# Shaping a minibinder against thiamine phosphate synthase

The target is thiamine phosphate synthase from Tistrella, possibly a single domain of it. The binding site consists mostly of loops and strands, where prolines and leucines lie among charged residues. All structures and outcomes here are model predictions, and experiments might show something different.

Target sequence: MLITDRGRQGPPRPALLGGLKRGDLVIFRDYDAPDRPLLGRLWRRLTRARGIGLLVAGDRRLALALDADGQHLPGHRLRRPEIRHLPRPLPASAAVHDRRDLVRARRRGADLLLISPVLPTRSHPGARVLGPLRFRALARQTDRPVVALGGMDQSRMRQLHPCRNLAGFAAIDAFGRAD

Starting binder, 70 residues: MDVYESFYKRVERYLKSRKSRSSGSDDFDKSLRERARRIIKYIKKGDYSPEEVRKILDRFLFFFKIIFRR

In silico complex, binder last:
Amino acid sequence: MLITDRGRQGPPRPALLGGLKRGDLVIFRDYDAPDRPLLGRLWRRLTRARGIGLLVAGDRRLALALDADGQHLPGHRLRRPEIRHLPRPLPASAAVHDRRDLVRARRRGADLLLISPVLPTRSHPGARVLGPLRFRALARQTDRPVVALGGMDQSRMRQLHPCRNLAGFAAIDAFGRAD
Amino acid sequence: MDVYESFYKRVERYLKSRKSRSSGSDDFDKSLRERARRIIKYIKKGDYSPEEVRKILDRFLFFFKIIFRR
């Protein structure tokens, strides 16, 4: 699962999807992009061309407008009252950092949970992380699929087993190819 | 067969396929069936066109398949 970040990745382009397969997901974040709808349309075109799913973070109306496969609920959205007037049901992922976020995500009907931060990253040296044991402890408290985010790549997935509901990992930089 | 019955059949085919490839949890299967039922309930409460209903249901099926493709 690829997490978008315009500042780290540059403009949307096919090379950013090189490590993804048909049926993988992109979460379009870039909340503060000046032309967020245009950026979203570029990601929708790229993902559709490769059979990759698109989740749109934070803006349900934009997710519907882009014909996205679902929405992503960031942590700050879980902690606020949900706007009850929703135009259409959508599949949802949610950002989960602790047990409180898990409870909130369940109440919102999230279908997939991104648990973070799991492992140390170079971008946030010294930041506290869950580690494999706390990741598994959180994952055990839900029957929903979970995805590991923070310091993840394919080889590091082994550290998280056993975990029956582990569906994969998410990253900003782990999927790109050289142009 | 109507669109809702077709959806339930596709969910059940998916669950059967998962079980043959892995020892899936009964709790997961119950949860997915409950989610499918709630999705139908939400759609029936709204004023959705037949095309919108089909699109909503296809999005959920696609999303469910992605999660456990591996």

The binder meets the target mainly through its helices 2 and 3. Every swap is made in the binder, and each variant is built on the running best and compared with it.

## The target's acidic loop and the binder's helices

What happens with methionine in place of Phe28 and lysine in place of Arg59? The pair is predicted to be advantageous and becomes the running best. Met28, in helix 2, keeps the contact with target Pro145 and also reaches target Asn165. Lys59, in helix 3, retains the salt bridge to target Asp67 and adds one to target Asp69, while losing touch with target Leu90. Either swap could account for the gain.

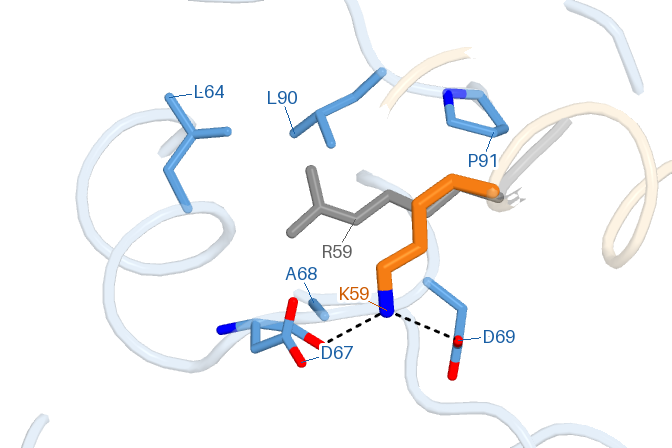
Lysine (orange) in place of Arg59 (gray), with target residues in blue, including Asp67, Asp69 and Pro91. Only one of the repeated predictions is pictured each time, with dashes for its possible hydrogen bonds; a bond that most other predictions lack is treated as absent in the text.

How does arginine in place of Phe64 fare? It is expected to reduce affinity, so Phe64 stays. This helix 3 ring only grazes target Asp111, and arginine might seem a natural partner for that acid. Yet the variant has no reliable modelled placement, leaving the cause unclear.

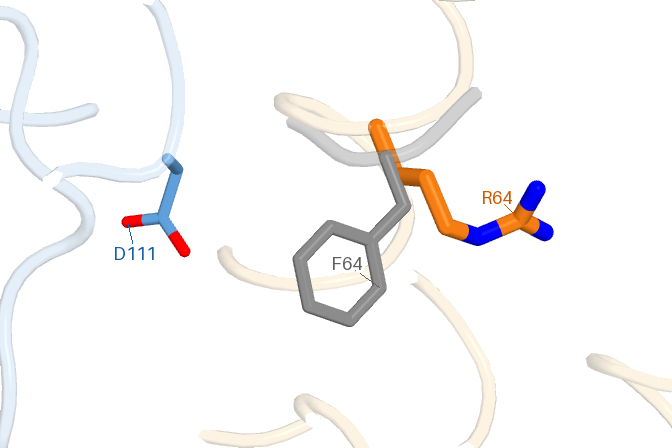
Arginine in place of Phe64, beside target Asp111.

What about leucine in place of Tyr14? It comes out ahead in the prediction and is carried forward. Neither side chain at this helix 1 position makes lasting contact with the target, so the interface offers no explanation.

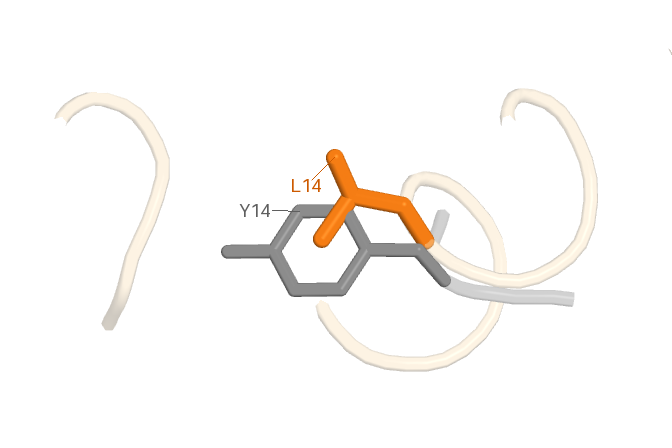
Leucine in place of Tyr14, with no target residue near enough to draw.

What follows from alanine in place of Ile56 and leucine in place of Lys59? The result is a large predicted loss, and both swaps are dropped. The binder's Ile56 rests against target Arg88 and Pro89, while its Lys59 bridges target Asp67 and Asp69. The variant's position on the target is uncertain, but a shorter side chain and a missing charge could each weaken helix 3's hold.

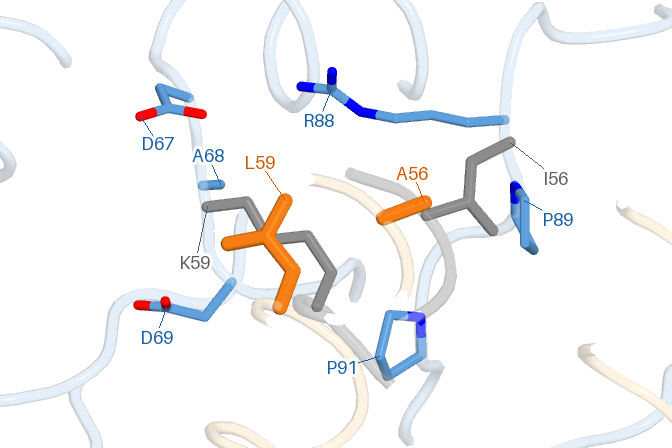
Alanine in place of Ile56 and leucine in place of Lys59, near target Asp67, Asp69, Arg88 and Pro89.

How does aspartate in place of Lys55 compare? It is predicted to be tolerated without benefit, so the running best stands. The helix 3 lysine only brushes target Arg88. Aspartate forms a salt bridge there but also sits near the like-charged target Asp67, and the binder's Lys59 loses its bridge to target Asp69. These effects may cancel.

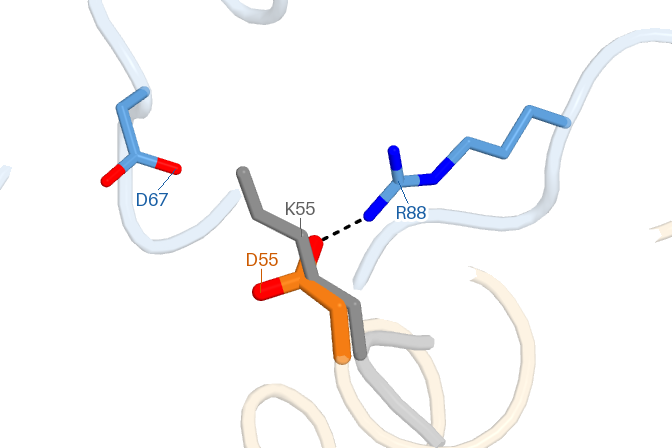
Aspartate in place of Lys55, with target Asp67 and Arg88.

## Around the target's Asp111 and Pro145

What does tyrosine in place of Ile67 do? It is predicted to diminish binding and is set aside. Isoleucine, late in helix 3, nestles against target Asp111, Leu112 and Pro145. Tyrosine keeps only the proline, which the binder's neighboring Phe68 stops touching. A compact, branched side chain probably fits here better than a long ring.

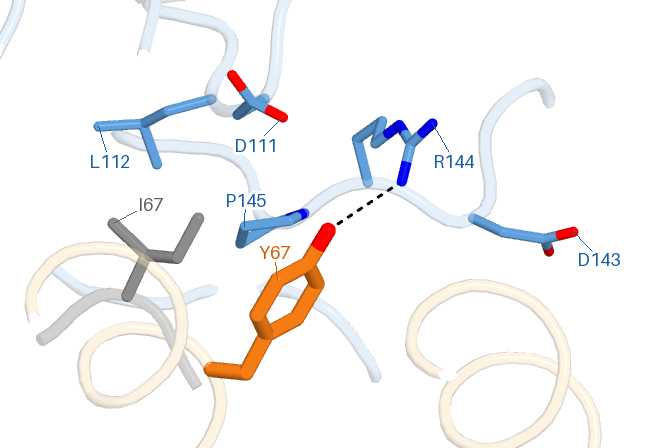
Tyrosine in place of Ile67, near target Asp111, Leu112 and Pro145.

And aspartate in place of Tyr48, with methionine in place of Ile67? This variant comes out behind in the prediction and is not kept. In the loop before helix 3, Asp48 trades the ring's packing against target Arg88 and Pro89 for a salt bridge to that arginine. Met67, like tyrosine, loses target Asp111 and Leu112. Lost packing at either position could be responsible.

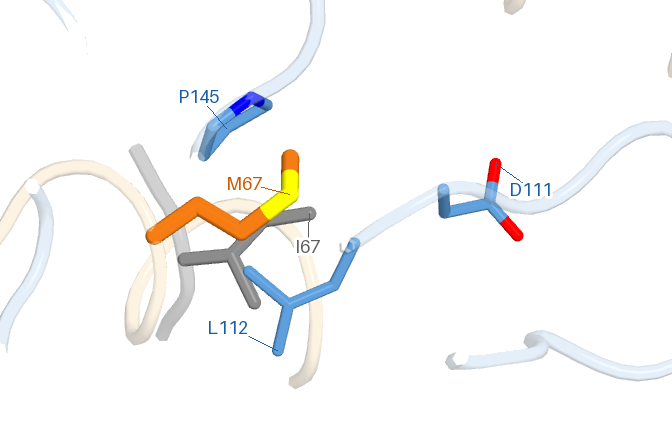
Methionine in place of Ile67, near target Asp111, Leu112 and Pro145.

What comes of tryptophan in place of Arg35 and asparagine in place of Phe64? Together they are predicted to be severely damaging and are discarded. From helix 2, Arg35 forms a salt bridge with target Asp111 and a hydrogen bond to the backbone of target Gly109. Tryptophan keeps only a hydrogen bond to the acid and packing against target Arg144. Asn64 gives up the ring's contact with target Asp111, so both swaps may contribute.

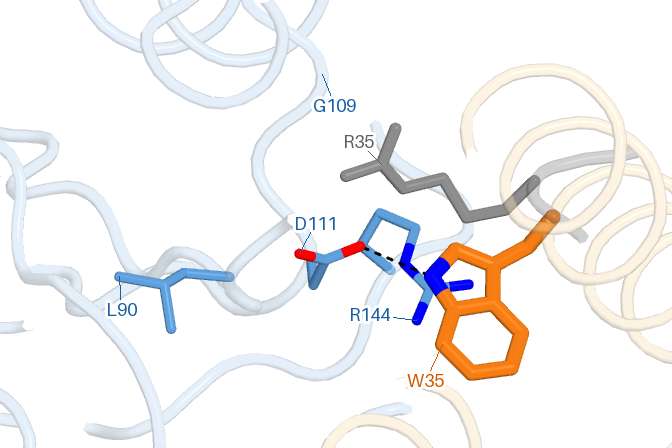
Tryptophan in place of Arg35, with target Gly109, Asp111 and Arg144.

## Helix 3 and the target's Asp67 to Asp69

How does aspartate in place of Lys59 perform? It is expected to reduce affinity, and lysine remains. Aspartate finds a salt bridge with target Arg88 and still touches target Pro91, but forfeits the bridges to target Asp67 and Asp69 and the nearby backbone hydrogen bonds. That suggests this loop prefers a positive hydrogen-bond donor.

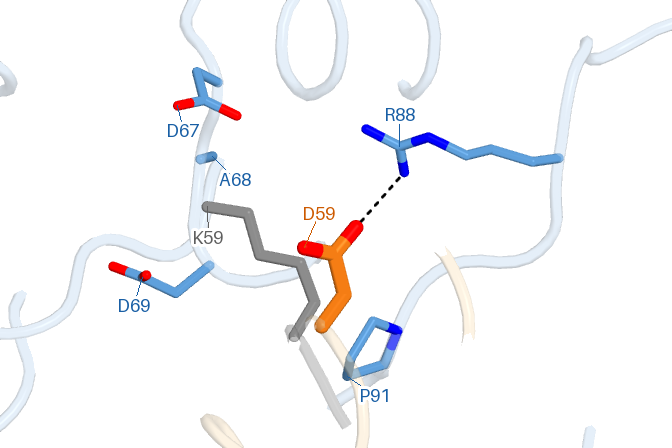
Aspartate in place of Lys59, with target Asp67, Asp69, Arg88 and Pro91.

What about isoleucine in place of Lys55 and leucine in place of Phe62? The prediction puts this pair behind, and neither is adopted. Ile55 loses a faint contact with target Arg88, while Leu62 scarcely reaches target Asp69, against which the ring packed. The smaller side chain at 62 is a plausible cause, though the swaps are not separated.

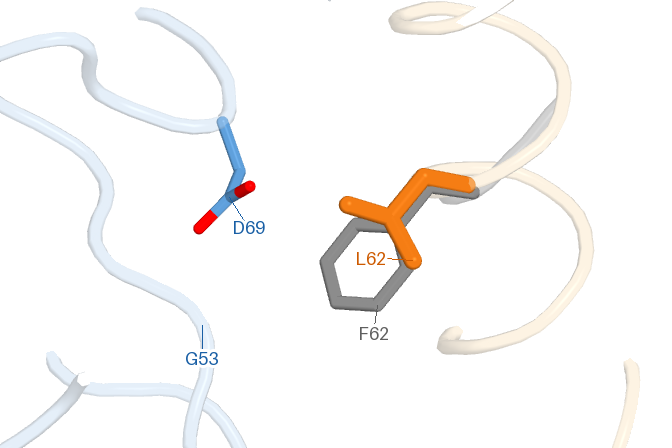
Leucine in place of Phe62, near target Gly53 and Asp69.

## The face of helix 2

What results from tyrosine in place of Ser31 and asparagine in place of Arg35? They bring a predicted loss and are left out. Tyr31 surrenders serine's hydrogen bond to target Arg144 but gains packing and hydrogen bonds at target Asp111. Asn35 also hydrogen-bonds to that acid, without arginine's salt bridge or its link to target Gly109. The new neutral contacts apparently do not repay those lost.

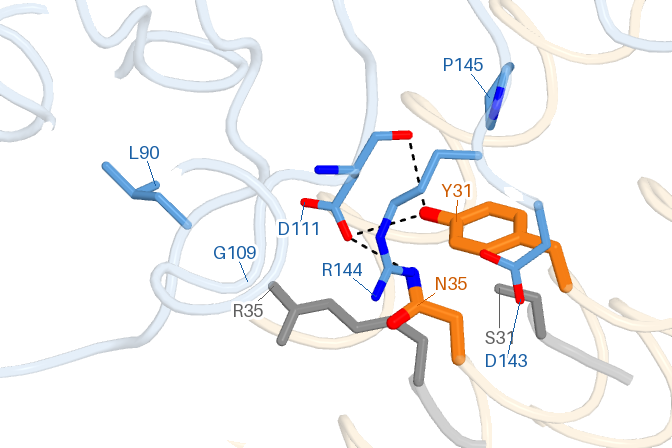
Tyrosine in place of Ser31 and asparagine in place of Arg35, near target Gly109, Asp111 and Arg144.

How do lysine in place of Ser25 and lysine in place of Asp27 fare? The pair is expected to enhance affinity and joins the running best. Position 25 has no stable target contact before or after. The binder's Asp27 lies close to target Asp143, whereas Lys27 just skims that acid. Relief of repulsion is a reasonable inference, although neither swap is tried alone.

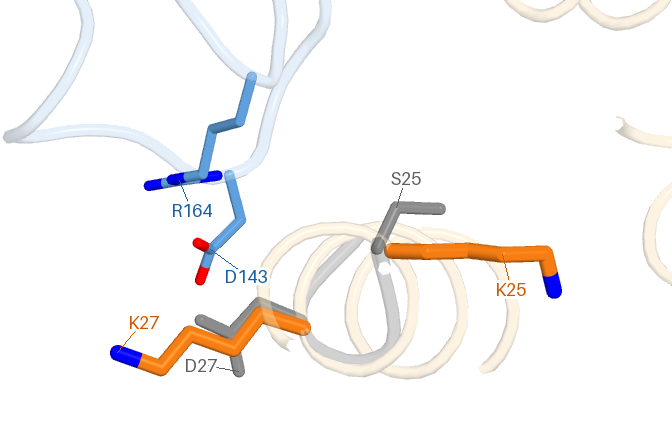
Lysines in place of Ser25 and Asp27, with target Asp143 and Arg164.

What does phenylalanine in place of Arg35 do? It is predicted to diminish binding sharply, so arginine stays. No dependable arrangement of the complex emerges. The ring can supply neither the charge for target Asp111 nor the hydrogen bond to target Gly109, which probably explains the drop.

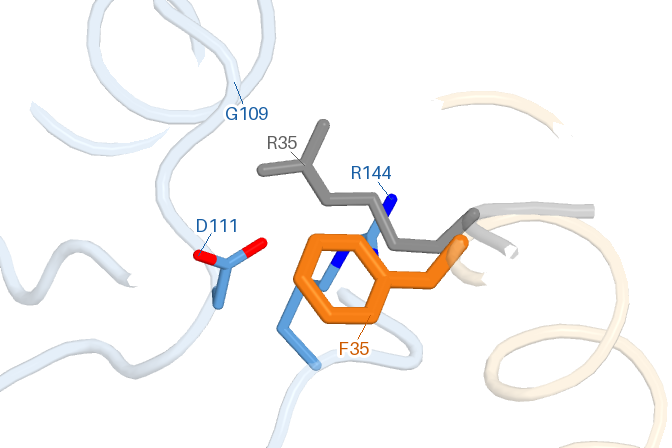
Phenylalanine in place of Arg35, with target Gly109, Asp111 and Arg144.

And tyrosine in place of Arg35? It falls far behind in the prediction and is dropped. Tyrosine hydrogen-bonds to both target Gly109 and Asp111, but the salt bridge is gone, and the binder's Met28, Phe63 and Ile67 each lose a packing contact. Hydrogen bonds alone seem unable to replace arginine's charge and flexible shape.

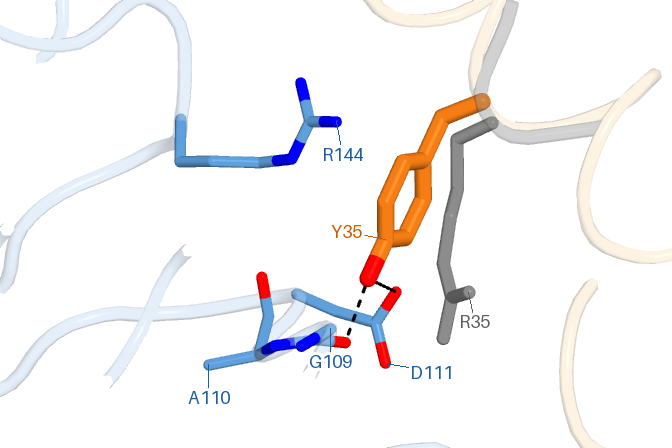
Tyrosine in place of Arg35, with target Gly109, Ala110, Asp111 and Arg144.

## The binder's C-terminal region

What happens with tyrosine in place of Phe68? It is predicted to boost binding and enters the running best. Both rings lie against target Pro145 from the end of helix 3, and the hydroxyl shows no new target hydrogen bond. The binder's Phe63 now reaches target Leu25, and its Lys59 no longer sits close to target Arg44, so a subtle repositioning may be what helps.

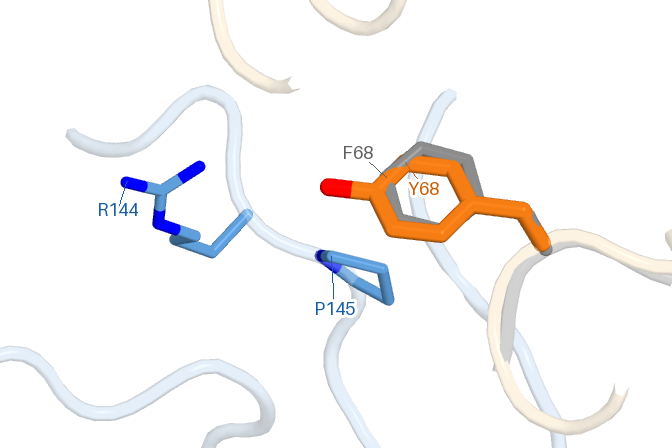
Tyrosine in place of Phe68, near target Arg144 and Pro145.

How does asparagine in place of Arg70 compare? Predicted binding is about the same, and arginine is retained. This tail residue loses its hydrogen bond to the backbone of target Ala167, while the binder's Lys55 gains a salt bridge to target Asp67. The tail's bond appears dispensable.

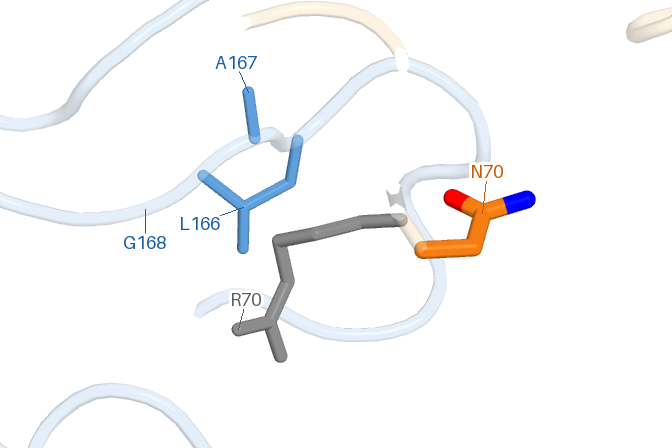
Asparagine in place of Arg70, near target Leu166, Ala167 and Gly168.

## What this target wants

The best design overall carries Leu14, Lys25, Lys27, Met28, Lys59 and Tyr68. It comes out far ahead of the start in the prediction, with a confidently modelled interface.

Final binder: MDVYESFYKRVERLLKSRKSRSSGKDKMDKSLRERARRIIKYIKKGDYSPEEVRKILDKFLFFFKIIYRR

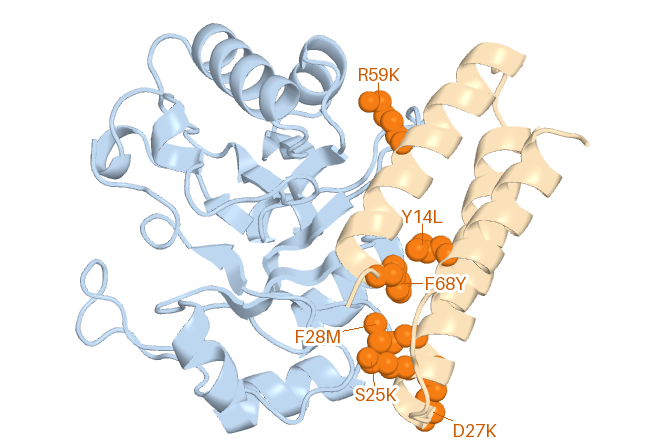
The final complex, with the target pale blue, the binder pale orange and side chains that differ from the start as orange spheres.

The predictions favor two positive anchors on the binder: arginine at 35 for target Asp111 and Gly109, and a basic residue at 59, here lysine, for the loop around target Asp67.

They also favor close hydrophobic packing, with the binder's Ile67 against target Leu112 and Pro145, tyrosine at 68 and phenylalanine at 64. The binder's Tyr48, Ile56 and Phe62 look worth keeping, though they are changed only in paired swaps. Its Tyr42 and Phe60 cover the target's proline-rich loop around Pro89, and its Phe63 spans several target leucines, but these three are never varied.

The predictions argue against aromatic rings at binder position 35, an acid at 59, tyrosine at 67, arginine at 64 and probably an acid at 27. Positions 55 and 70 have some latitude. A new salt bridge to target Arg88 brings no predicted gain in any variant that forms one, so it seems a poor trade for existing contacts.